The target is the bacterial small ribosomal subunit protein uS11.

Target sequence: MVTTEKTTPTKKKKSKFQPRLLKGRGQAHIKSTYNNTIVSISDMNGNVICWSTSGRCGFKSAKKSTPYAAGVVVKTIAPQAKEAGIKEVDVLVRGIGPAREAAMRALAANGIQIVSIKDVTPVPHNGCRPKKPRRV

Starting minibinder sequence: GLEEKIRLYLRLRRMIMRIFDKVDEKIGNPGEKLTIKEYDEYMEEYLEIDEEDDRVEEEIERALQ

The predicted pose of the binder on its target:
């Protein structure tokens, strides 16, 4: 058995703390509908760390889906994400509308780097429609 | 009438706050975790209620004009 510097290189641990190890990387989940915007930050394991919505930020009705509201939502959660150690995110965006781009720009503007973007908007598919109304 | 719509509006807002509180409790409790799947389920419930809340609010606002 070798004692190994290769597993827990003591030198590295002083490390910057982070060799970040947590890595400072998480996921940002943006859900944009035509009447609301929801943003959350999770860790890479998919556990939610912080979240908000434009309605929770005090916006009403049609204003909840505006690009401005999306910016405020991100501004509200970014400090919490940064306190949790998140500095970079993989963005998973769902929905359509100008608010989704605004939310992504706001992440960068608030100091959270975007590493990747994936659009996970559900699309209608021939087998996934639960529309079989009874035809009897 | 208007009183009935105001009562409905207040009930919808309480339901929204209850969802928010449940999500916050899961995130804030040590040893508990809120997965994205669970979070999405809460958010879908919230979005349905929020849509009705907006509709009722608009009706109230029009009635006050």
């Amino acid at each position: 058995m070798v004692t190994t510097e290769k597993t827990t290189p003591t030198k590295k641990k002083k490390s910057k703390f982070q060799p970040r190890l947590l890595k400072g990387r998480g996921q940002a989940h943006i859900k944009s509908t035509y009447n609301n915007t929801i943003v959350s930050i999770s860790d890479m394991n998919g556990n939610v760390i912080c979240w908000s919505t434009s309605g929770r930020c005090g916006f009403k009705s049609a204003k909840k889906s505006t690009p401005y509201a999306a910016g405020v939502v991100v501004k509200t959660i970014a400090p919490q994400a940064k306190e949790a150690g998140i500095k970079e995110v993989d963005v998973l965006v769902r929905g359509i509308g100008p608010a989704r781009e605004a939310a992504m720009r706001a992440l960068a503007a608030n100091g959270i780097q975007i590493v990747s973007i994936k659009d996970v908007t559900p699309v209608p598919h021939n087998g996934c429609r639960p529309k079989k109304p009874r035809r009897v | 009438g208007l009183e009935e719509k105001i009562r409905l509006y207040l009930r919808l807002r309480r339901m929204i706050m209850r969802i928010f509180d449940k999500v916050d409790e899961k995130i804030g409790n040590p040893g508990e975790k809120l997965t994205i799947k669970e979070y999405d389920e809460y958010m879908e419930e919230y979005l349905e209620i929020d849509e009705e809340d907006d509709r009722v609010e608009e009706e109230i606002e029009r009635a006050l004009q």

All structures and binding outcomes here are computed predictions, untested by experiment.

What happens when the binder takes Asp24Ala, Tyr39Lys and Asp50Gly together? Asp24 bonds to the target's Trp51 and Arg56, Tyr39 rests on target Ser40, Val48 and Trp51, and Asp50 bonds to target Asn36 and Lys64.

The mutations are predicted to diminish binding sharply, and no reliable complex emerges. Removing two salt bridges while putting a charge on a hydrophobic patch probably costs too much. The starting design remains the running best.

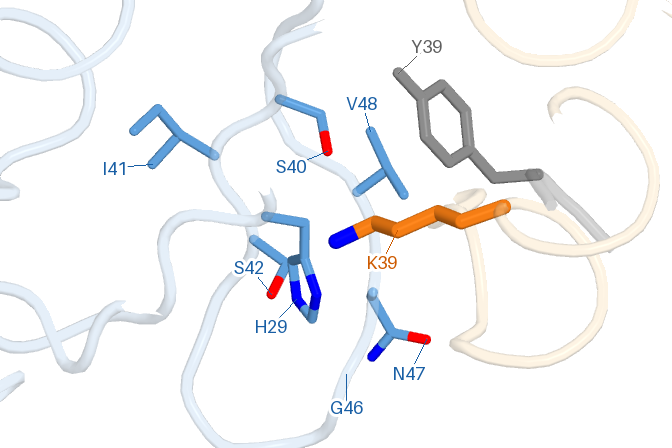
Binder Tyr39Lys is overlaid on the earlier pose near target Ser40 and Val48, with the old side chain gray, the new one orange and target residues blue. Throughout, dashed lines are the polar contacts of just the one model drawn; only those that persist from model to model count as bonds in the text.

How does the binder fare with Ile27Val, Glu44Phe and Glu58Gln? Ile27 touches the target's Val48 and Trp51, Glu44 forms a salt bridge with target Lys31, and Glu58 grazes target Ser61.

Predicted binding is about the same, so the running best stays. Val27 reaches only target Val48, while Phe44 and Gln58 make no lasting contact. The bridge to target Lys31 therefore seems dispensable.

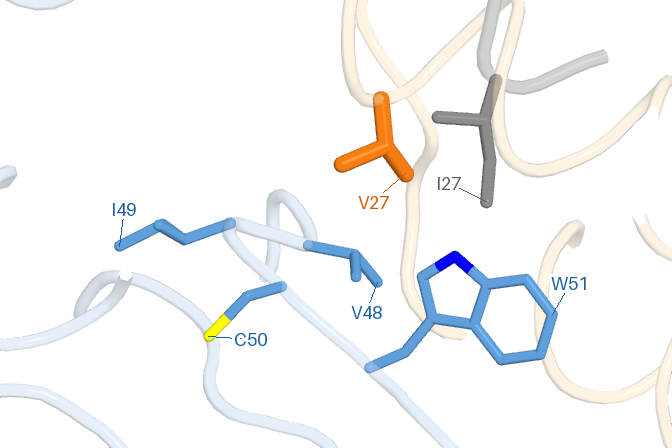
Binder Ile27Val is shown beside target Val48 and Trp51.

What do Phe20Met, Glu44Lys and Asp54Phe do to the binder? Phe20 lies against the target's Trp51 and Arg56, while Glu44 and Asp54 pair with target Lys31 and Lys64, respectively.

This candidate is predicted to diminish binding and is dropped. Met20 keeps the same neighbors, and Phe54 settles on target Asn35 and Ser61, but both salt bridges vanish. Binder Glu57 gains a hydrogen bond to the backbone of target Ser61, while binder Leu47 leaves target Asn36. The lost charge pairing may outweigh the gains.

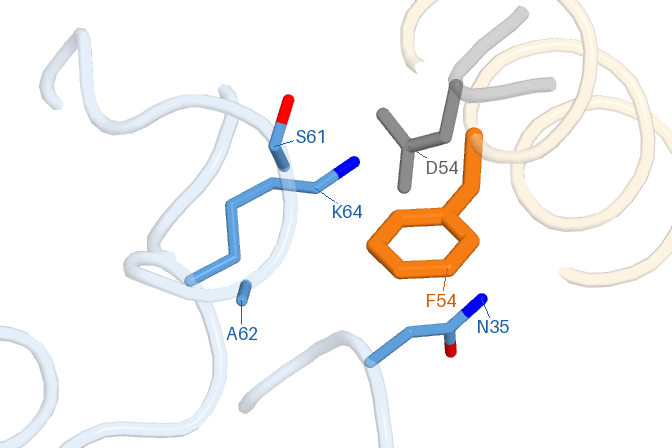
Binder Asp54Phe appears with target Asn35, Ser61 and Lys64.

What follows from Leu34Phe and Asp54His? In the binder's loop, Leu34 touches target Val48 and shares a backbone hydrogen bond with it; in its second helix, Asp54 pairs with target Lys64.

The pair is predicted to diminish binding and is not kept. Phe34 preserves both loop contacts, whereas His54 exchanges the salt bridge for a hydrogen bond to target Asn35 and packing against Asn35 and Ser61. The missing negative charge is the likelier cause, though neither mutation is tested alone.

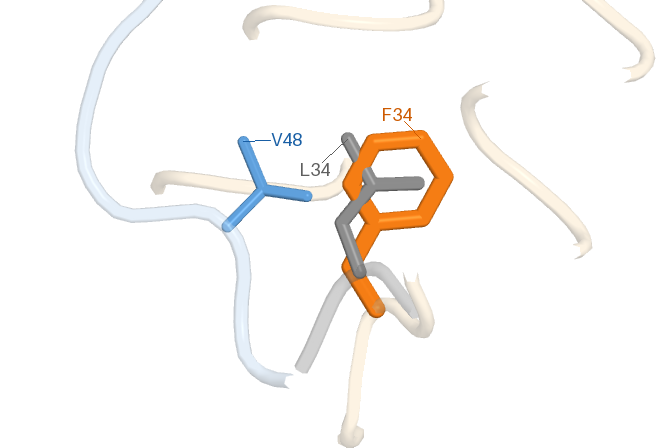
Binder Leu34Phe sits next to target Val48.

How do the larger rings of Phe20Trp, Met43Phe and Glu51Tyr affect the binder? Phe20 contacts target Trp51 and Arg56, Met43 contacts target Ile38 and Trp51, and Glu51 brushes target Tyr34 and Asn35.

Together they are predicted to diminish binding greatly, leaving the running best in place. Trp20 and Phe43 retain the old partners, Trp20 adds target Gly55, and Tyr51 skims target Asn35. These contacts do not explain the drop, although crowding around target Trp51 is possible.

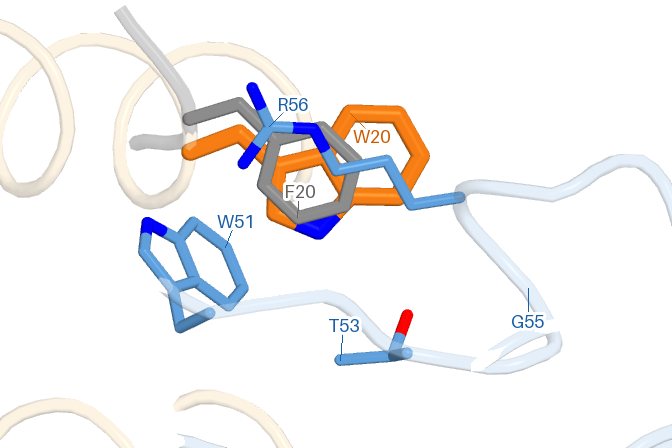
Binder Phe20Trp is drawn with target Trp51, Gly55 and Arg56.

What if the binder carries Asp24Glu, Leu34Tyr and Tyr46Phe? Asp24 bonds to target Trp51 and Arg56, and Leu34 holds target Val48. Tyr46 hydrogen-bonds to target Asn36 and Thr53 and leans on target Ile38.

The set is predicted to diminish binding severely and is discarded, with no dependable bound structure. Phenylalanine lacks tyrosine's hydrogen-bonding hydroxyl, and the longer glutamate may misplace its charge, but the blame cannot be divided.

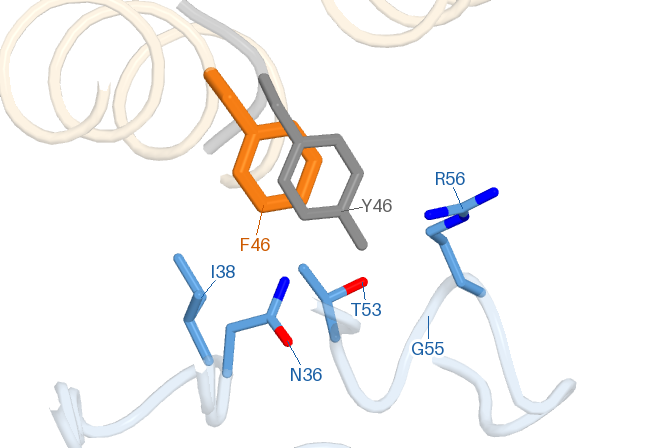
Binder Tyr46Phe is shown among target Asn36, Ile38 and Thr53.

Where do Met43Phe, Tyr46Leu and Glu57Met take the binder? Met43 sits on target Ile38 and Trp51, Tyr46 bonds to target Asn36 and Thr53, and Glu57 only just reaches target Lys60 and Ser61.

They are predicted to diminish binding steeply and are set aside. The binder cannot be placed with confidence. Leucine offers neither a ring nor a hydroxyl, and rigid phenylalanine may fit poorly where flexible methionine did.

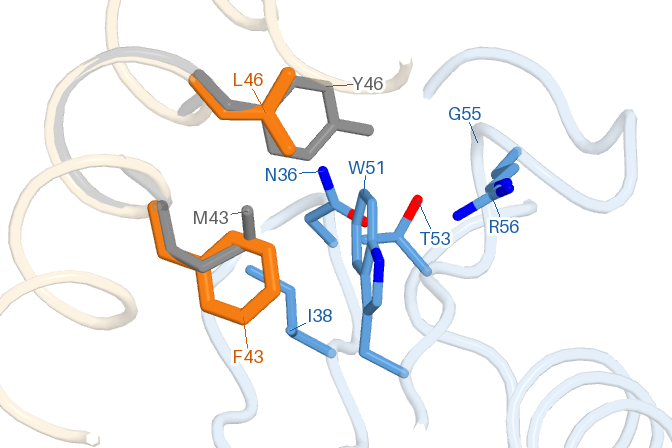
Binder Tyr46Leu and Met43Phe appear with target Asn36, Ile38, Trp51 and Thr53.

What is the effect of Thr35Leu with Asp54Tyr? Binder Thr35 lightly touches target Gly46, Asn47 and Val48, and binder Asp54 pairs with target Lys64.

This candidate is predicted to diminish binding greatly, yields no trustworthy complex and is dropped. Tyrosine cannot supply the salt bridge, and leucine might alter the binder's loop; either could contribute.

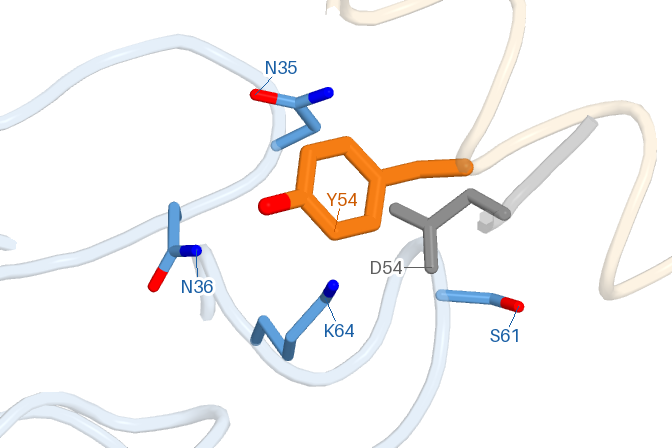
Binder Asp54Tyr is overlaid on the earlier pose near target Asn35, Ser61 and Lys64.

How does the binder respond to Ile36Val and Tyr39Phe? Ile36 touches the target's His29, Ser42, Gly46 and Val48, with a backbone hydrogen bond to Gly46. Tyr39 covers target Ser40, Val48 and Trp51.

The pair is predicted to boost binding, and this candidate becomes the running best. Phe39 adds target Ile38 to the ring's contacts, while Val36 keeps only target His29 and Gly46, backbone bond included. Binder Leu34 and Tyr46 stop packing against target Val48 and Ile38, respectively, and binder Arg13 no longer sits near the like charge of target Lys60. A ring without a hydroxyl may better suit this largely nonpolar patch, though the two mutations share the credit.

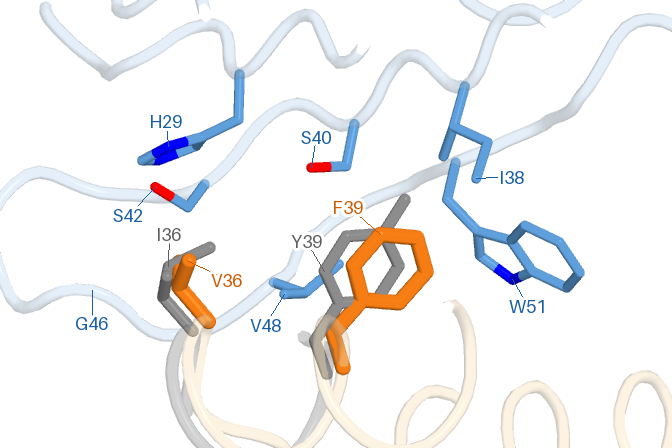
Binder Tyr39Phe and Ile36Val are shown with target His29, Ile38, Val48 and Trp51.

What comes of adding Leu34Lys and Glu57Lys? In the running best, binder Leu34 makes its backbone bond to target Val48, and binder Glu57 forms a salt bridge with target Lys60.

The lysines are predicted to diminish binding and are not retained. Lys34 has no stable contact, and Lys57 merely grazes target Lys60. A loosened loop and repulsion between like charges are both plausible causes.

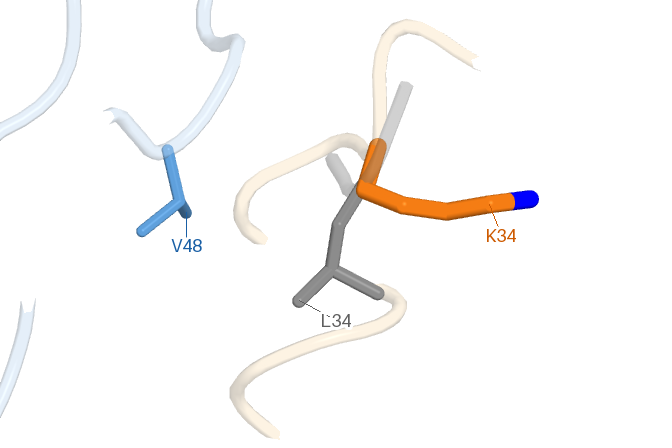
Binder Leu34Lys is drawn beside target Val48.

What about Arg13Glu, Val36Met and Glu51Phe? Binder Arg13 and Glu51 currently have no steady partners, and binder Val36 touches target His29 and Gly46.

Predicted to boost binding, all three mutations pass into the running best. Glu13 forms a salt bridge with target Lys60, as binder Glu57 loses its own. Met36 keeps the backbone bond and also reaches target Ser42 and Val48, binder Leu34 rests against that valine again, and Phe51 brushes target Asn35. Complementary charge and fuller packing probably both help.

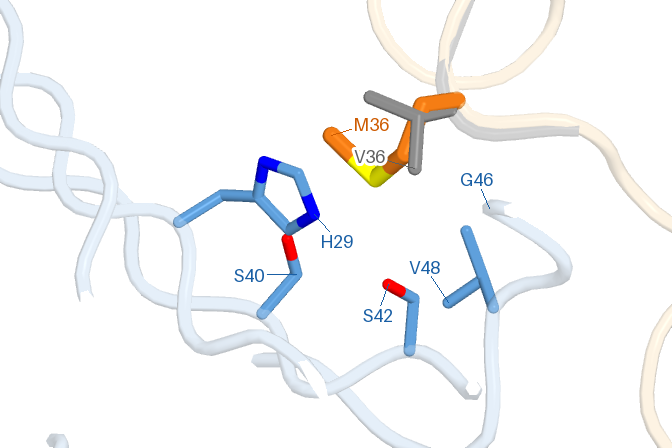
Binder Val36Met lies among target His29, Ser42, Gly46 and Val48.

How do Met36Ile, Phe39Leu and Tyr46Met change the binder? Met36 spans target His29, Ser42, Gly46 and Val48; Phe39 covers target Ile38, Ser40, Val48 and Trp51; and Tyr46 bonds to target Asn36 and Thr53.

The trio is predicted to diminish binding, so the running best stands. Ile36 keeps the same contacts, but Leu39 loses target Ile38 and Ser40, and Met46 makes only glancing contacts without hydrogen bonds. This suggests that the two lost aromatic residues matter most.

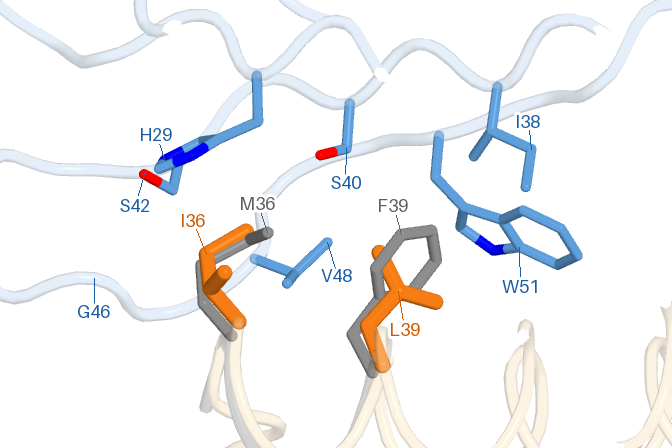
Binder Met36Ile and Phe39Leu appear with target His29, Ile38, Val48 and Trp51.

What results from Phe51Asp and Glu57Leu? Binder Phe51 and Glu57 make only faint contact with target Asn35 and Lys60, respectively.

Binding is predicted to hold about level, and neither mutation is carried forward. Asp51 gains a hydrogen bond to target Asn35, while Leu57 skims target Lys60 and Ser61. A bond at the rim may be worth little because water competes for it.

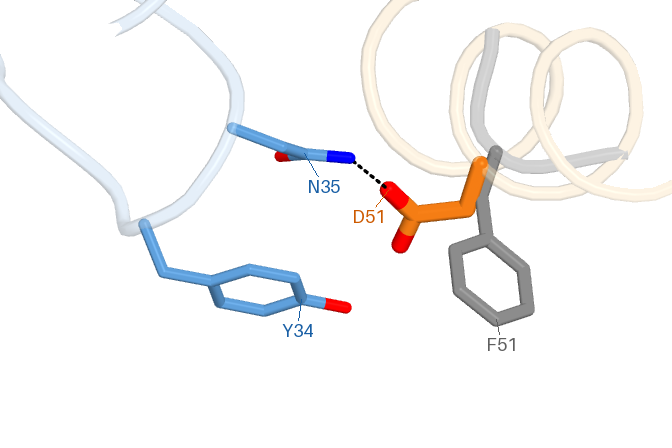
Binder Phe51Asp is shown near target Tyr34 and Asn35.

How does a candidate with Asp24Pro and Glu44Asn compare? Asp24, in the binder's first helix, bonds to target Trp51 and Arg56, while binder Glu44 pairs with target Lys31.

It is predicted to diminish binding sharply and is dropped, with no convincing bound arrangement. Proline is the stronger suspect, since it removes the aspartate's bonds and tends to break helices, whereas an earlier candidate tolerates losing binder Glu44.

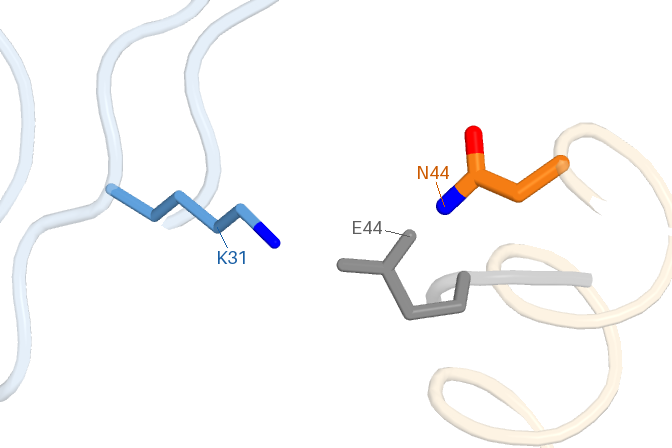
Binder Glu44Asn is overlaid on the earlier pose beside target Lys31.

What happens with Phe20Arg and Leu34Phe? Binder Phe20 rests on target Trp51 and Arg56, and binder Leu34 holds target Val48.

These mutations are predicted to diminish binding greatly and are left behind. No reliable complex is available to inspect, but arginine would replace a nonpolar ring with a positive charge that target Arg56 probably repels.

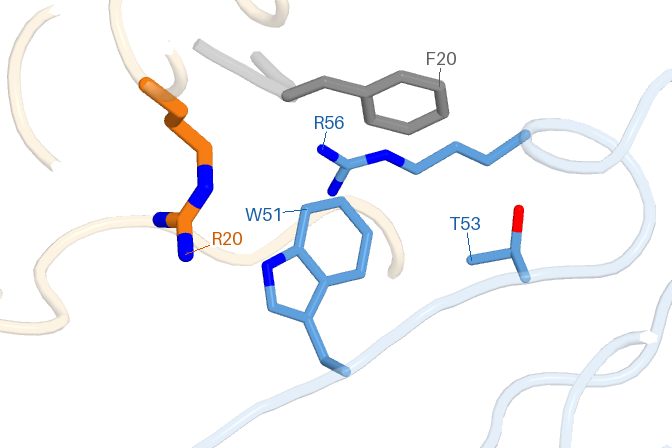
Binder Phe20Arg is drawn with target Trp51, Thr53 and Arg56.

What does pairing Tyr46Phe with Asp54Leu do? Binder Tyr46 hydrogen-bonds to target Asn36 and Thr53, and binder Asp54 bridges to target Lys64.

The combination is predicted to diminish binding severely and is rejected. Phe46 lies against target Asn36, Ile38 and Thr53, and Leu54 against target Ser61, but their polar bonds are gone. Binder Leu47 gains contact with target Thr33, and binder Asp50 a hydrogen bond to target Asn35. These additions apparently cannot replace the hydroxyl and the charge.

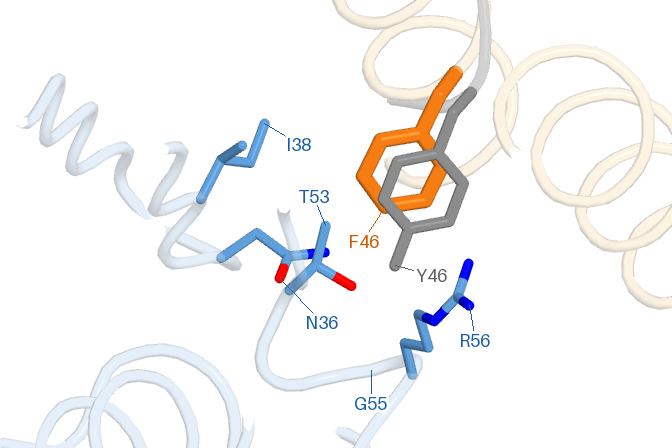
Binder Tyr46Phe appears beside target Asn36, Ile38 and Thr53.

How do Leu34Val, Leu47Ile and Asp54Asn play out in the binder? Leu34 holds target Val48, Leu47 touches target Asn36 and Ile38, and Asp54 pairs with target Lys64.

They are predicted to diminish binding and are not adopted. Val34 keeps the loop contacts, Ile47 trades target Asn36 for Lys31, and Asn54 offers target Lys64 only a hydrogen bond. Binder Glu13 also loses its bridge to target Lys60, so weaker charge pairing is a reasonable explanation.

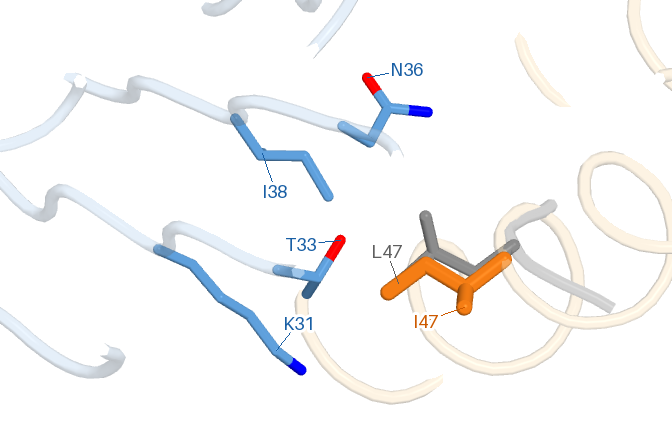
Binder Leu47Ile is shown with target Lys31, Thr33, Asn36 and Ile38.

What do Phe39Lys and Glu44Lys bring? Binder Phe39 covers target Ile38, Ser40, Val48 and Trp51, and binder Glu44 pairs with target Lys31.

This candidate is predicted to diminish binding steeply and finds no credible placement, so the running best is unchanged. As in the first candidate, burying a lysine at binder position 39 is probably costly, and Lys44 may also repel target Lys31.

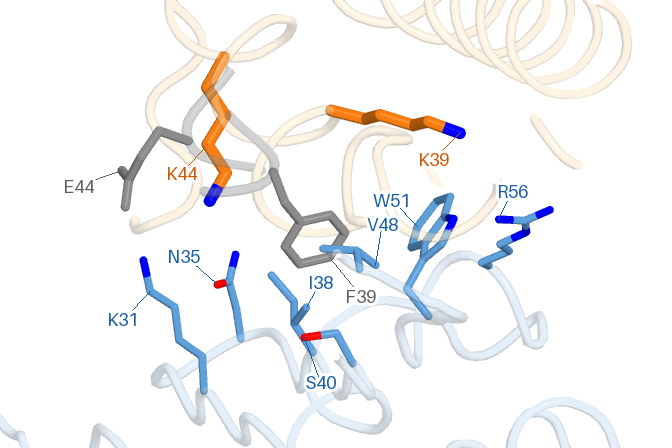
Binder Phe39Lys and Glu44Lys are overlaid on the earlier pose near target Lys31, Ile38, Val48 and Trp51.

The overall best design carries Arg13Glu, Ile36Met, Tyr39Phe and Glu51Phe, which together are predicted to boost binding greatly over the start and give a confidently modeled interface.

Final sequence: GLEEKIRLYLRLERMIMRIFDKVDEKIGNPGEKLTMKEFDEYMEEYLEIDFEDDRVEEEIERALQ

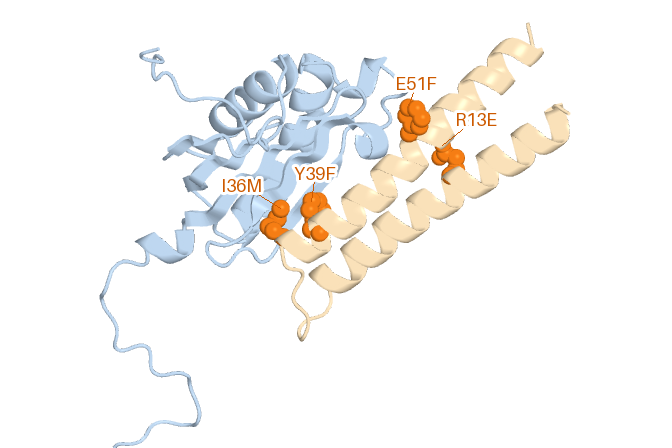
The whole final complex shows the target in pale blue and the binder in pale orange, with side chains that differ from the start as orange spheres.

Against this target, the predictions favor a nonpolar center flanked by specific polar bonds, although every candidate combines mutations and individual roles remain inferred. Binder Phe20, Val23, Ile27, Phe39 and Met43 cover the patch formed by target Ile38, Val48 and Trp51. Binder Leu34 and Met36 add nonpolar packing and make backbone bonds to target Val48 and Gly46. Tyrosine is favored at binder position 46, where it can hydrogen-bond to target Asn36 and Thr53.

Around that center, the predictions favor acids facing the target's positive charges: binder Glu13 for target Lys60, binder Asp24 for target Arg56, and binder Asp50 and Asp54 for target Lys64. Binder positions 44, 51 and 58 appear more forgiving. The changes they disfavor in the binder are positive charges at 20 or 39, bulkier rings at 20 and 43, proline within the first helix, and replacement of Asp24, Tyr46 or Asp54, even by close chemical relatives.